The target is an exporting protein from Campylobacter.

Target sequence: MSRVLWLLLLSFFSLNAAGLNFEYAKKFELKKDEKAYVFITDRRDGIEDIFEFSWTLFDNTNMVLHTKFRKYPRQIVLSLRRGLELYKQIVLPHLRKEIEGEVMLYLEFKDFKKGIGTFMVYIDDNVKRVNVRFEPNVGDE

Starting minibinder: DESGTLESEYGIYKYEATADPDDPDYKTLILRITLNDGTIYELWADIPKDEEVDDDEIIELGDDIVKLVQQ

Predicted structure:
Amino acid sequence: MSRVLWLLLLSFFSLNAAGLNFEYAKKFELKKDEKAYVFITDRRDGIEDIFEFSWTLFDNTNMVLHTKFRKYPRQIVLSLRRGLELYKQIVLPHLRKEIEGEVMLYLEFKDFKKGIGTFMVYIDDNVKRVNVRFEPNVGDE
Amino acid sequence: DESGTLESEYGIYKYEATADPDDPDYKTLILRITLNDGTIYELWADIPKDEEVDDDEIIELGDDIVKLVQQ
């Protein structure tokens, strides 16, 4: 009861309600251990960074994901409950002389059905600092 | 706003809740679970700005994650 009640105290969170301007968005539907890749190229120096992720465990509540960005692996937990469905990654930090300009990646866990996790990746790049490409890029816009 | 370091029999649960610059009605809770073998799991949550982060709730959340990853 208290654990369920605690989880039901969820605030309603939506990236649409946040008012963010997303230059890039991609849906991924992944089986266990399948990898998704986000290739991010800085327009100023041409350096490409790769954000990759996969999921490995799900207990009907919490999902363990393995992410890697700039060769730094992380193990994160996302959930469909309690606002736990969103991960934020700074891709490029704010530039001092450009008051805005931070490039942010958002990874959202949307749904789980029949062994397939559905995720959205959004990139907020309002200063147009990067080019972004997704893999797999099959059938989804 | 809020932070803490909690010890459990499984490891260390460290949390921090900070204002969400993109949505001022929410704060971002980051929970880092460092297991006794050094393995680290991170959990991210957006929670209402006025919701208090309680140590007992952090322990319950950490213990749920430990149960999942040690099955």

All structures and mutation effects described here come from computation, not from experimental measurement.

## Trial 1: E42M

What does E42M, on the binder's fourth strand, do?

It is predicted to be harmful. E42 pairs its backbone with target Q75 and V77 and forms a salt bridge with target R74, whereas the variant cannot be placed reliably. Methionine can make the same backbone bonds, so the missing charge is the likelier cause.

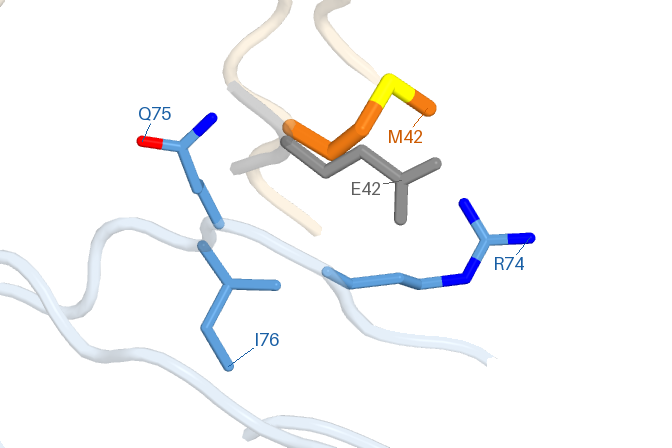
E42M beside target R74, Q75 and I76, with the old side chain gray, the new one orange and target residues blue. Throughout, dashed lines are the polar contacts of just the one model drawn; the description keeps to bonds found in a majority of the models.

## Trial 2: Y41S+E57R

How does Y41S+E57R, spanning strand 4 and the binder's helix, fare?

The modelled interface deteriorates. Y41 rests against target V64 and Q75, and E57 against target W6, but no dependable complex emerges after the change. Serine probably leaves a gap, although the two effects are not separated.

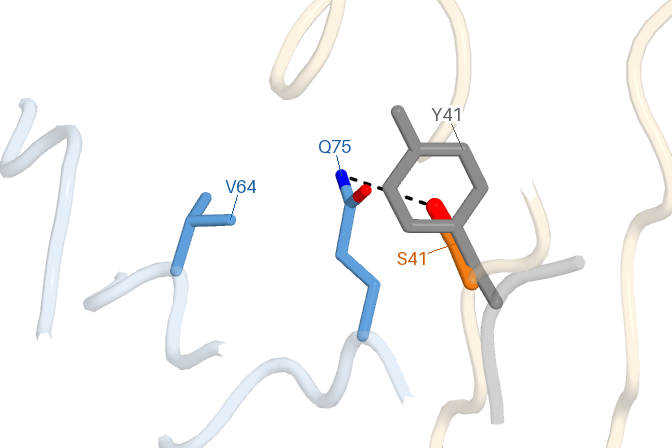
Y41S with target V64 and Q75.

## Trial 3: E42V+E57G

What follows from E42V+E57G?

Computed binding goes down, and the binder's placement becomes uncertain. Valine suits a strand but cannot form the salt bridge to target R74. Glycine removes the side chain that meets target W6 and may loosen the helix. Either could contribute.

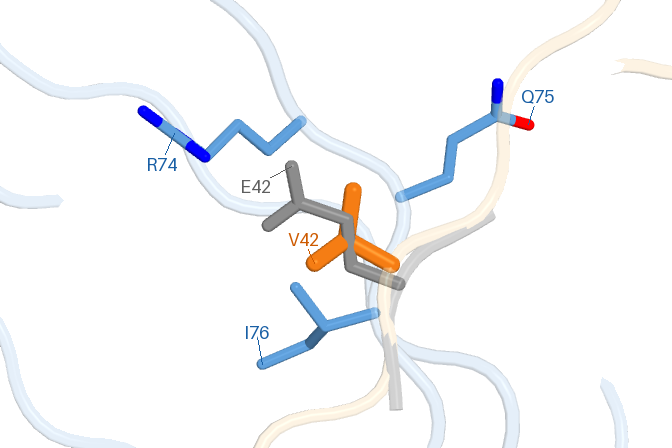
E42V superimposed on the earlier pose, near target R74, Q75 and I76.

## Trial 4: D64Y

What happens when D64Y puts a ring on the helix?

The result is a predicted loss. D64 forms a salt bridge with target R3, while the variant has no convincing binding mode. Lost charge or added bulk could be responsible.

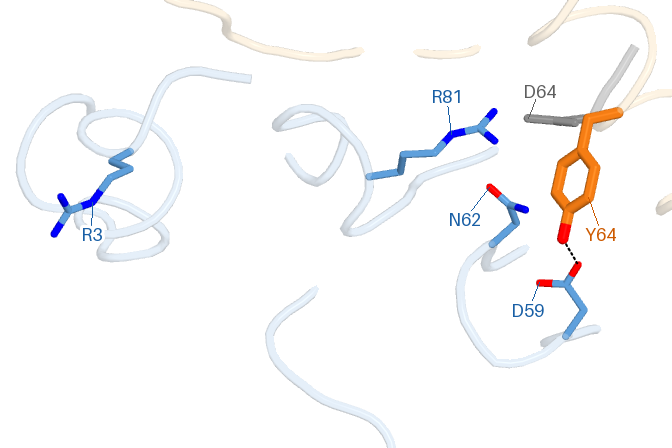
D64Y among target R3, D59, N62 and R81.

## Trial 5: T39K

Does T39K, on strand 4, make a difference?

It is predicted to be harmless, with no real gain, and is not kept. Threonine only grazes target Q75 and lysine makes no lasting contact, so little seems to be at stake here.

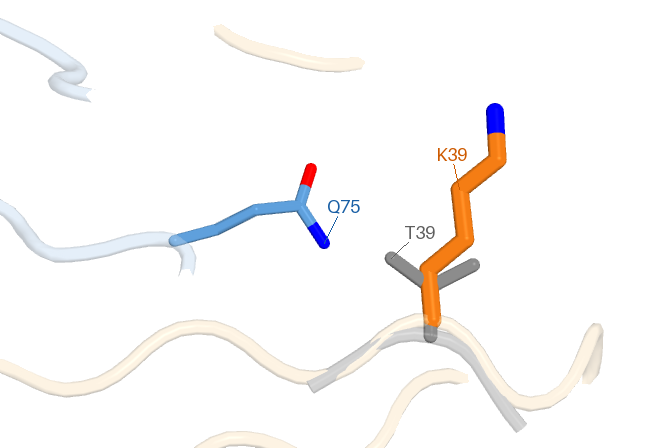
T39K near target Q75.

## Trial 6: L43P+E51A

What is the effect of L43P+E51A, in strand 4 and a loop?

The pair is predicted to be harmful. L43 lies against target V77 and L84, E51 has no regular partner, and the variant does not dock reliably. Proline is the stronger suspect, since it shrinks the hydrophobic contact and tends to break strands, but it is not tested alone.

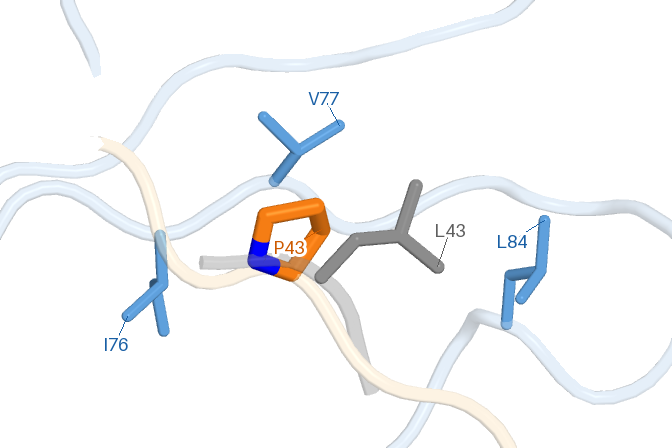
L43P overlaid on the earlier pose, with target I76, V77 and L84.

## Trial 7: E51D+D64A

How does the binder respond to E51D+D64A?

Computed binding goes down. E51D conserves the loop's charge, but D64A removes the partner of target R3, and no clear pose remains. Variants with both small and large neutral residues at 64 lose ground, suggesting that charge matters in this parent sequence.

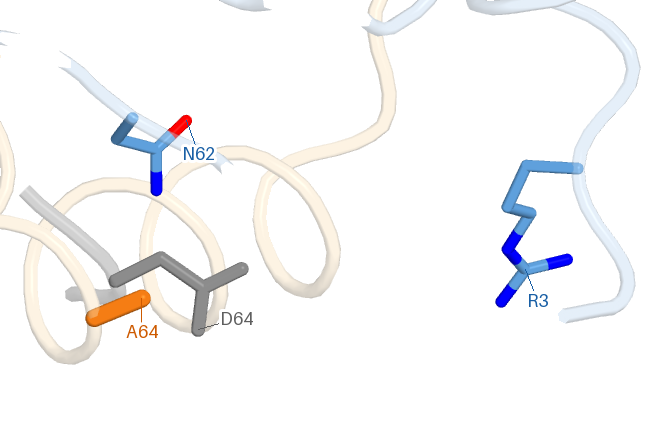
D64A beside target R3 and N62.

## Trial 8: Y41R

What if Y41R exchanges the ring for a long, charged side chain?

The modelled interface deteriorates. Tyrosine covers target V64 and Q75, while arginine's contacts cannot be assigned with confidence. A flexible cation is plausibly a poor cover for the nonpolar valine.

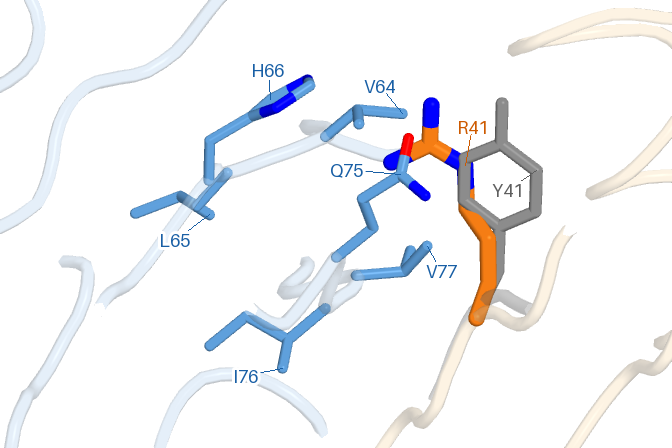
Y41R laid onto the earlier pose, near target V64, H66, Q75 and V77.

## Trial 9: E57A

What comes of shortening a helix side chain with E57A?

Computed binding holds about level, and the parent sequence stays the same. Alanine gives up the contact with target W6 and finds no replacement, so that contact appears dispensable. This shifts suspicion toward the strand mutations in trials 2 and 3, without clearing arginine or glycine at 57.

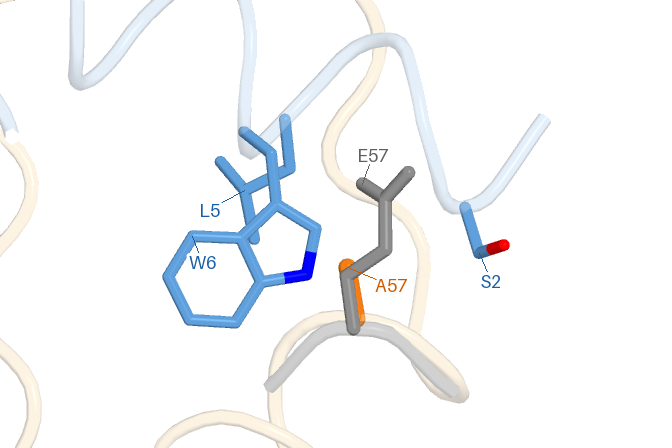
E57A with target S2, L5 and W6.

## Trial 10: Y41L

How does Y41L compare with the parent sequence?

It brings a predicted loss, with no trustworthy pose. Leucine is hydrophobic, yet its variant falls short like those with serine and arginine. Target V64 and Q75 may need tyrosine's broad, flat surface.

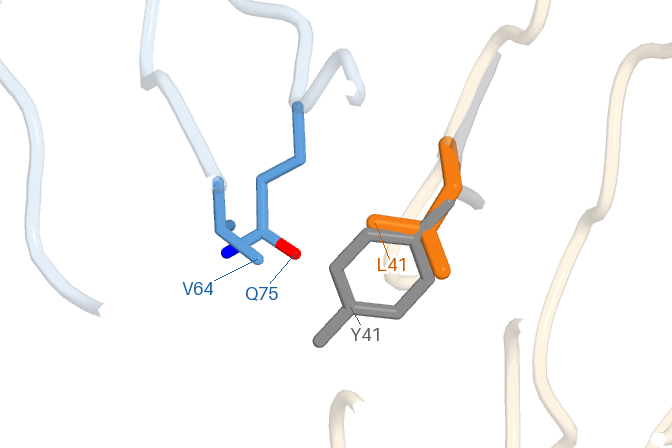
Y41L beside target V64 and Q75.

## Trial 11: D23Q

What does D23Q do in the loop before strand 3?

The modelled interface improves greatly, and D23Q enters the parent sequence. Aspartate brushes target F13 and A18, and glutamine just as lightly meets target S14 and K88. Elsewhere, binder W44 gains a backbone hydrogen bond with target V77 and packing against target K88. Removing a charge from this acidic loop may help the binder settle, but the local contacts do not explain so large an effect.

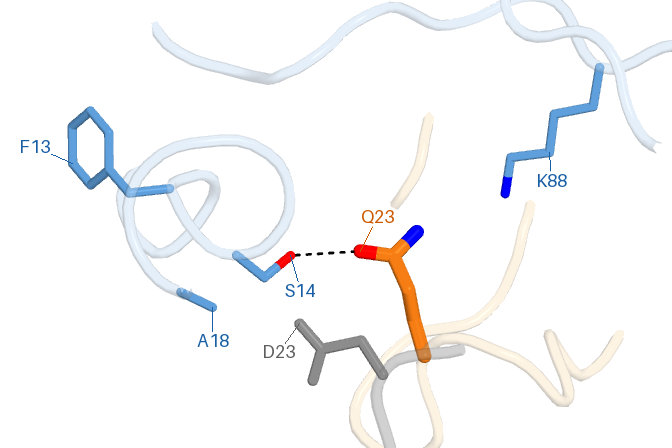
D23Q among target F13, S14, A18 and K88.

## Trial 12: W44Y+I47Y

What happens with two new tyrosines on strand 4, W44Y+I47Y?

Computed binding goes down sharply. Y44 still meets target Y87 but lacks tryptophan's contact with target K88 and its backbone bond to target V77. Neither residue at 47 engages the target steadily. The binder shifts, and new contacts through its A45, D46 and V69 do not compensate. The smaller ring at 44 is a likely cause, though I47Y may contribute.

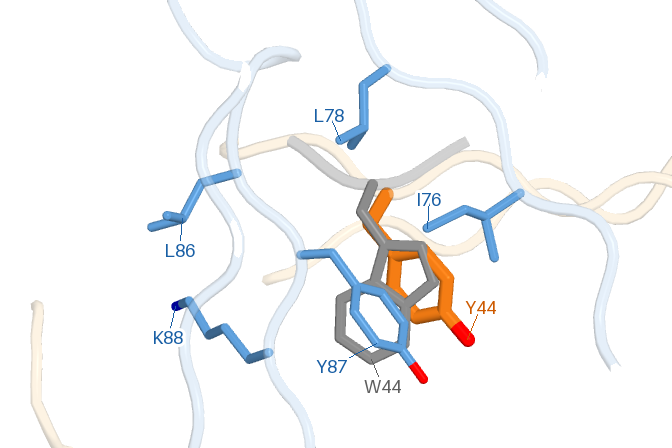
W44Y with target I76, L78, L86, Y87 and K88.

## Trial 13: D22R

How does reversing a loop charge with D22R turn out?

It is predicted to be helpful and joins D23Q in the parent sequence. Aspartate only skims target Y106. Arginine forms salt bridges with target E102 and D124, hydrogen-bonds to the E102 backbone and lies against target M104. Its length and positive charge appear to suit this acidic patch. Binder Q23 also gains a hydrogen bond to target K88.

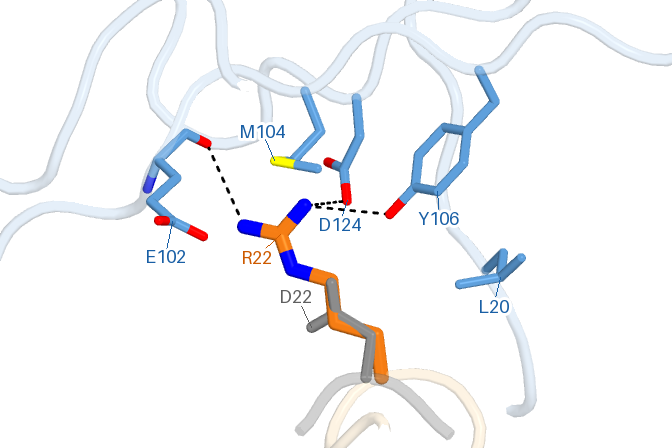
D22R near target E102, M104, Y106 and D124.

## Trial 14: E42R+V69I

What about E42R+V69I, in strand 4 and the helix?

A large predicted loss follows. E42 pairs with target R74, V69 has only glancing contact with target L57 and V64, and the variant cannot be positioned confidently. Arginine at 42 probably turns attraction into repulsion. V69I is not isolated, but every variant lacking this glutamate fares worse.

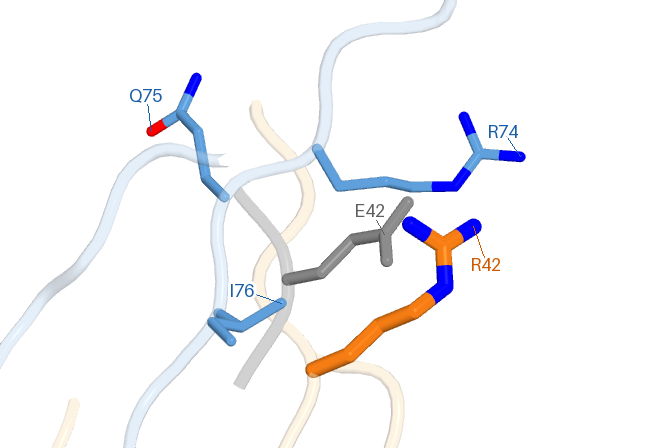
E42R beside target R74, Q75 and I76.

## Trial 15: L68H

What does L68H do on the helix?

The modelled interface deteriorates badly. Leucine nestles among target L57, D59, N62 and V64, while histidine retains only D59. The binder moves and picks up some packing elsewhere, but loses the hydrogen bonds from its Q23 to target K88 and its W44 to target V77. A polar ring seems ill suited to this partly hydrophobic site.

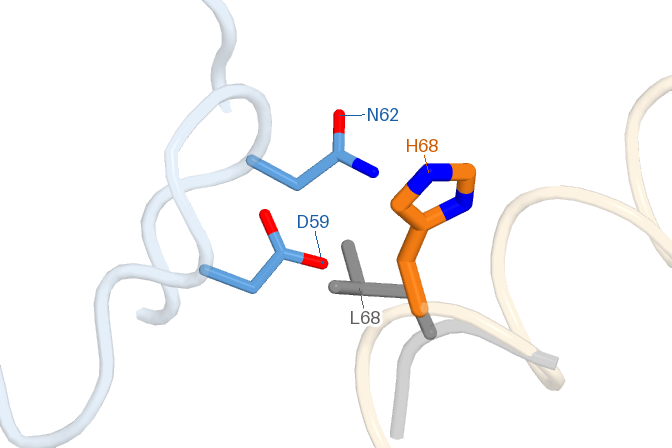
L68H near target D59 and N62, with the old binder laid onto the new pose.

## Trial 16: D46M+E51Y

What results from replacing two acids with D46M+E51Y?

The pair is predicted to be very harmful. In the current parent sequence, D46 and E51 form salt bridges with target K88 and R82, respectively. In the shifted variant, M46 touches target F13 and bonds through its backbone to target G83, while Y51 meets target L8. These contacts apparently cannot replace the charge pairs, though each mutation's share is unknown.

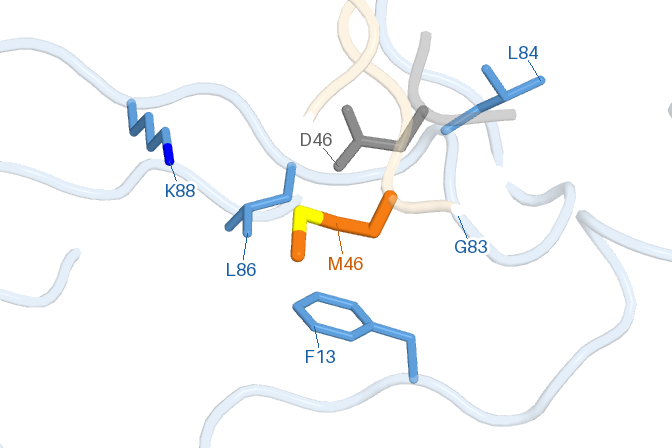
D46M with target F13, G83 and K88.

## Trial 17: L68I

How does a swap of isomers, L68I, fare?

Computed binding goes down steeply. Isoleucine keeps target D59 and N62 but loses L57 and V64, and the binder shifts, parting its I65 from target V77. Histidine loses the same two hydrophobic partners, so leucine's shape seems to matter as well as its nonpolar character.

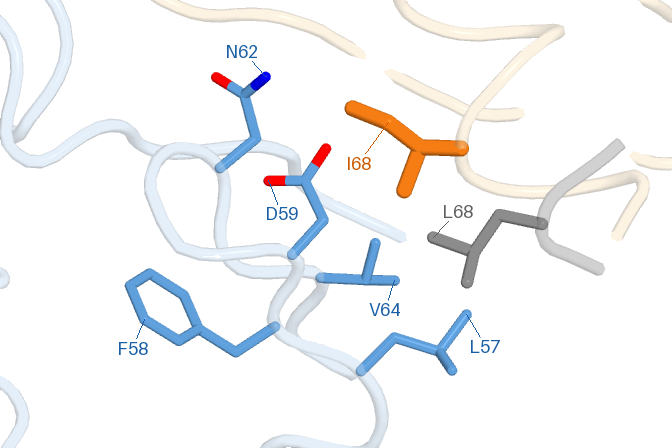
L68I among target L57, F58, D59, N62 and V64.

## Trial 18: A45M+L68K

What is the outcome of A45M+L68K, in strand 4 and the helix?

It is a heavy predicted loss, leaving no credible pose. Lysine puts a charge where leucine meets target L57 and V64, a likely problem given the other substitutions at 68. A45 hardly reaches target E85, and whether methionine adds crowding is unresolved.

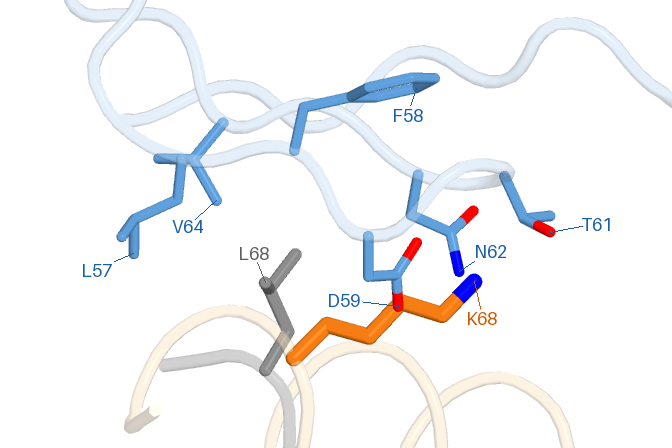
L68K superimposed on the earlier pose, near target L57, D59, N62 and V64.

## Trial 19: A45G+I58M

What does A45G+I58M, also in strand 4 and the helix, produce?

It gives a predicted gain, and both mutations are kept. G45 trades alanine's faint contact with target E85 for light ones with G83, L84 and L86, while position 58 has no steady target contact before or after. Binder L43 now meets target L84, binder D46 bonds to the backbone of target G83, and binder Q23 reaches target A18. Glycine may let the strand approach more closely, but an indirect effect of M58 is possible.

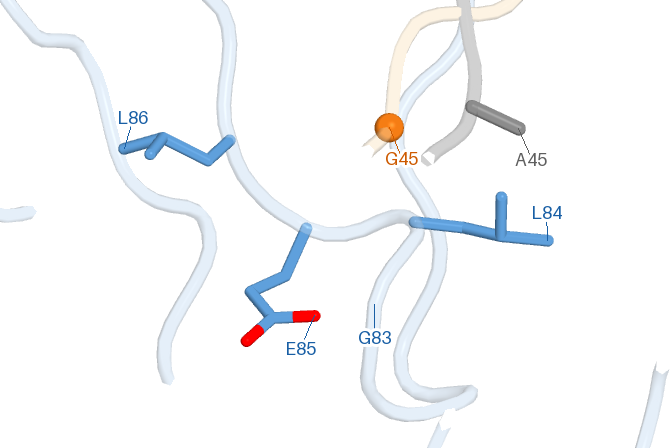
A45G beside target G83, L84, E85 and L86.

## What the target wants

The best design carries D22R+D23Q+A45G+I58M, and its confidently modelled interface is a large predicted gain over the start.

Final sequence: DESGTLESEYGIYKYEATADPRQPDYKTLILRITLNDGTIYELWGDIPKDEEVDDDEMIELGDDIVKLVQQ

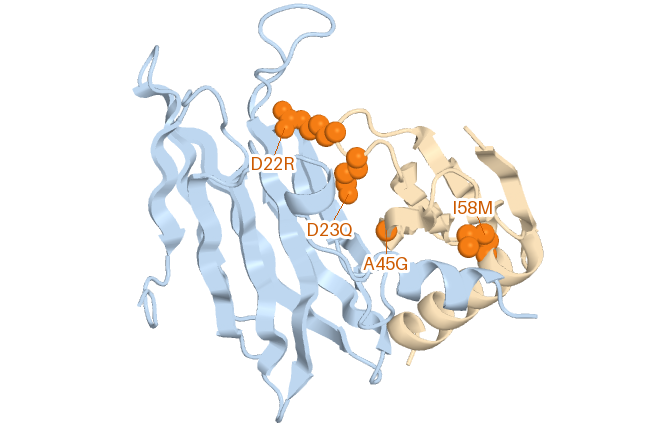
The final complex, with the target pale blue, the binder pale orange and side chains that differ from the start as orange spheres.

The predictions favor a binder whose fourth strand makes backbone hydrogen bonds with target Q75, V77 and G83. Along it they favor tyrosine at 41 against target V64 and Q75, and glutamate at 42 facing target R74. Paired mutations suggest, less firmly, leucine at 43, tryptophan at 44, a very small residue at 45, and aspartate at 46 facing target K88.

On the binder's helix, leucine is preferred at 68, where it reaches target L57 and V64. An acid at 64 is favored in the starting design, although its salt bridge is not among the final contacts. In the loop, the predictions favor arginine at 22 for target E102 and D124, with glutamine at 23.

Binder positions 39 and 57 tolerate lysine and alanine, respectively, in the starting design. The changes to avoid, on these predictions, are removing the ring at 41, neutralizing or reversing the charge at 42, reshaping the side chain at 68, and probably putting proline in the pairing strand.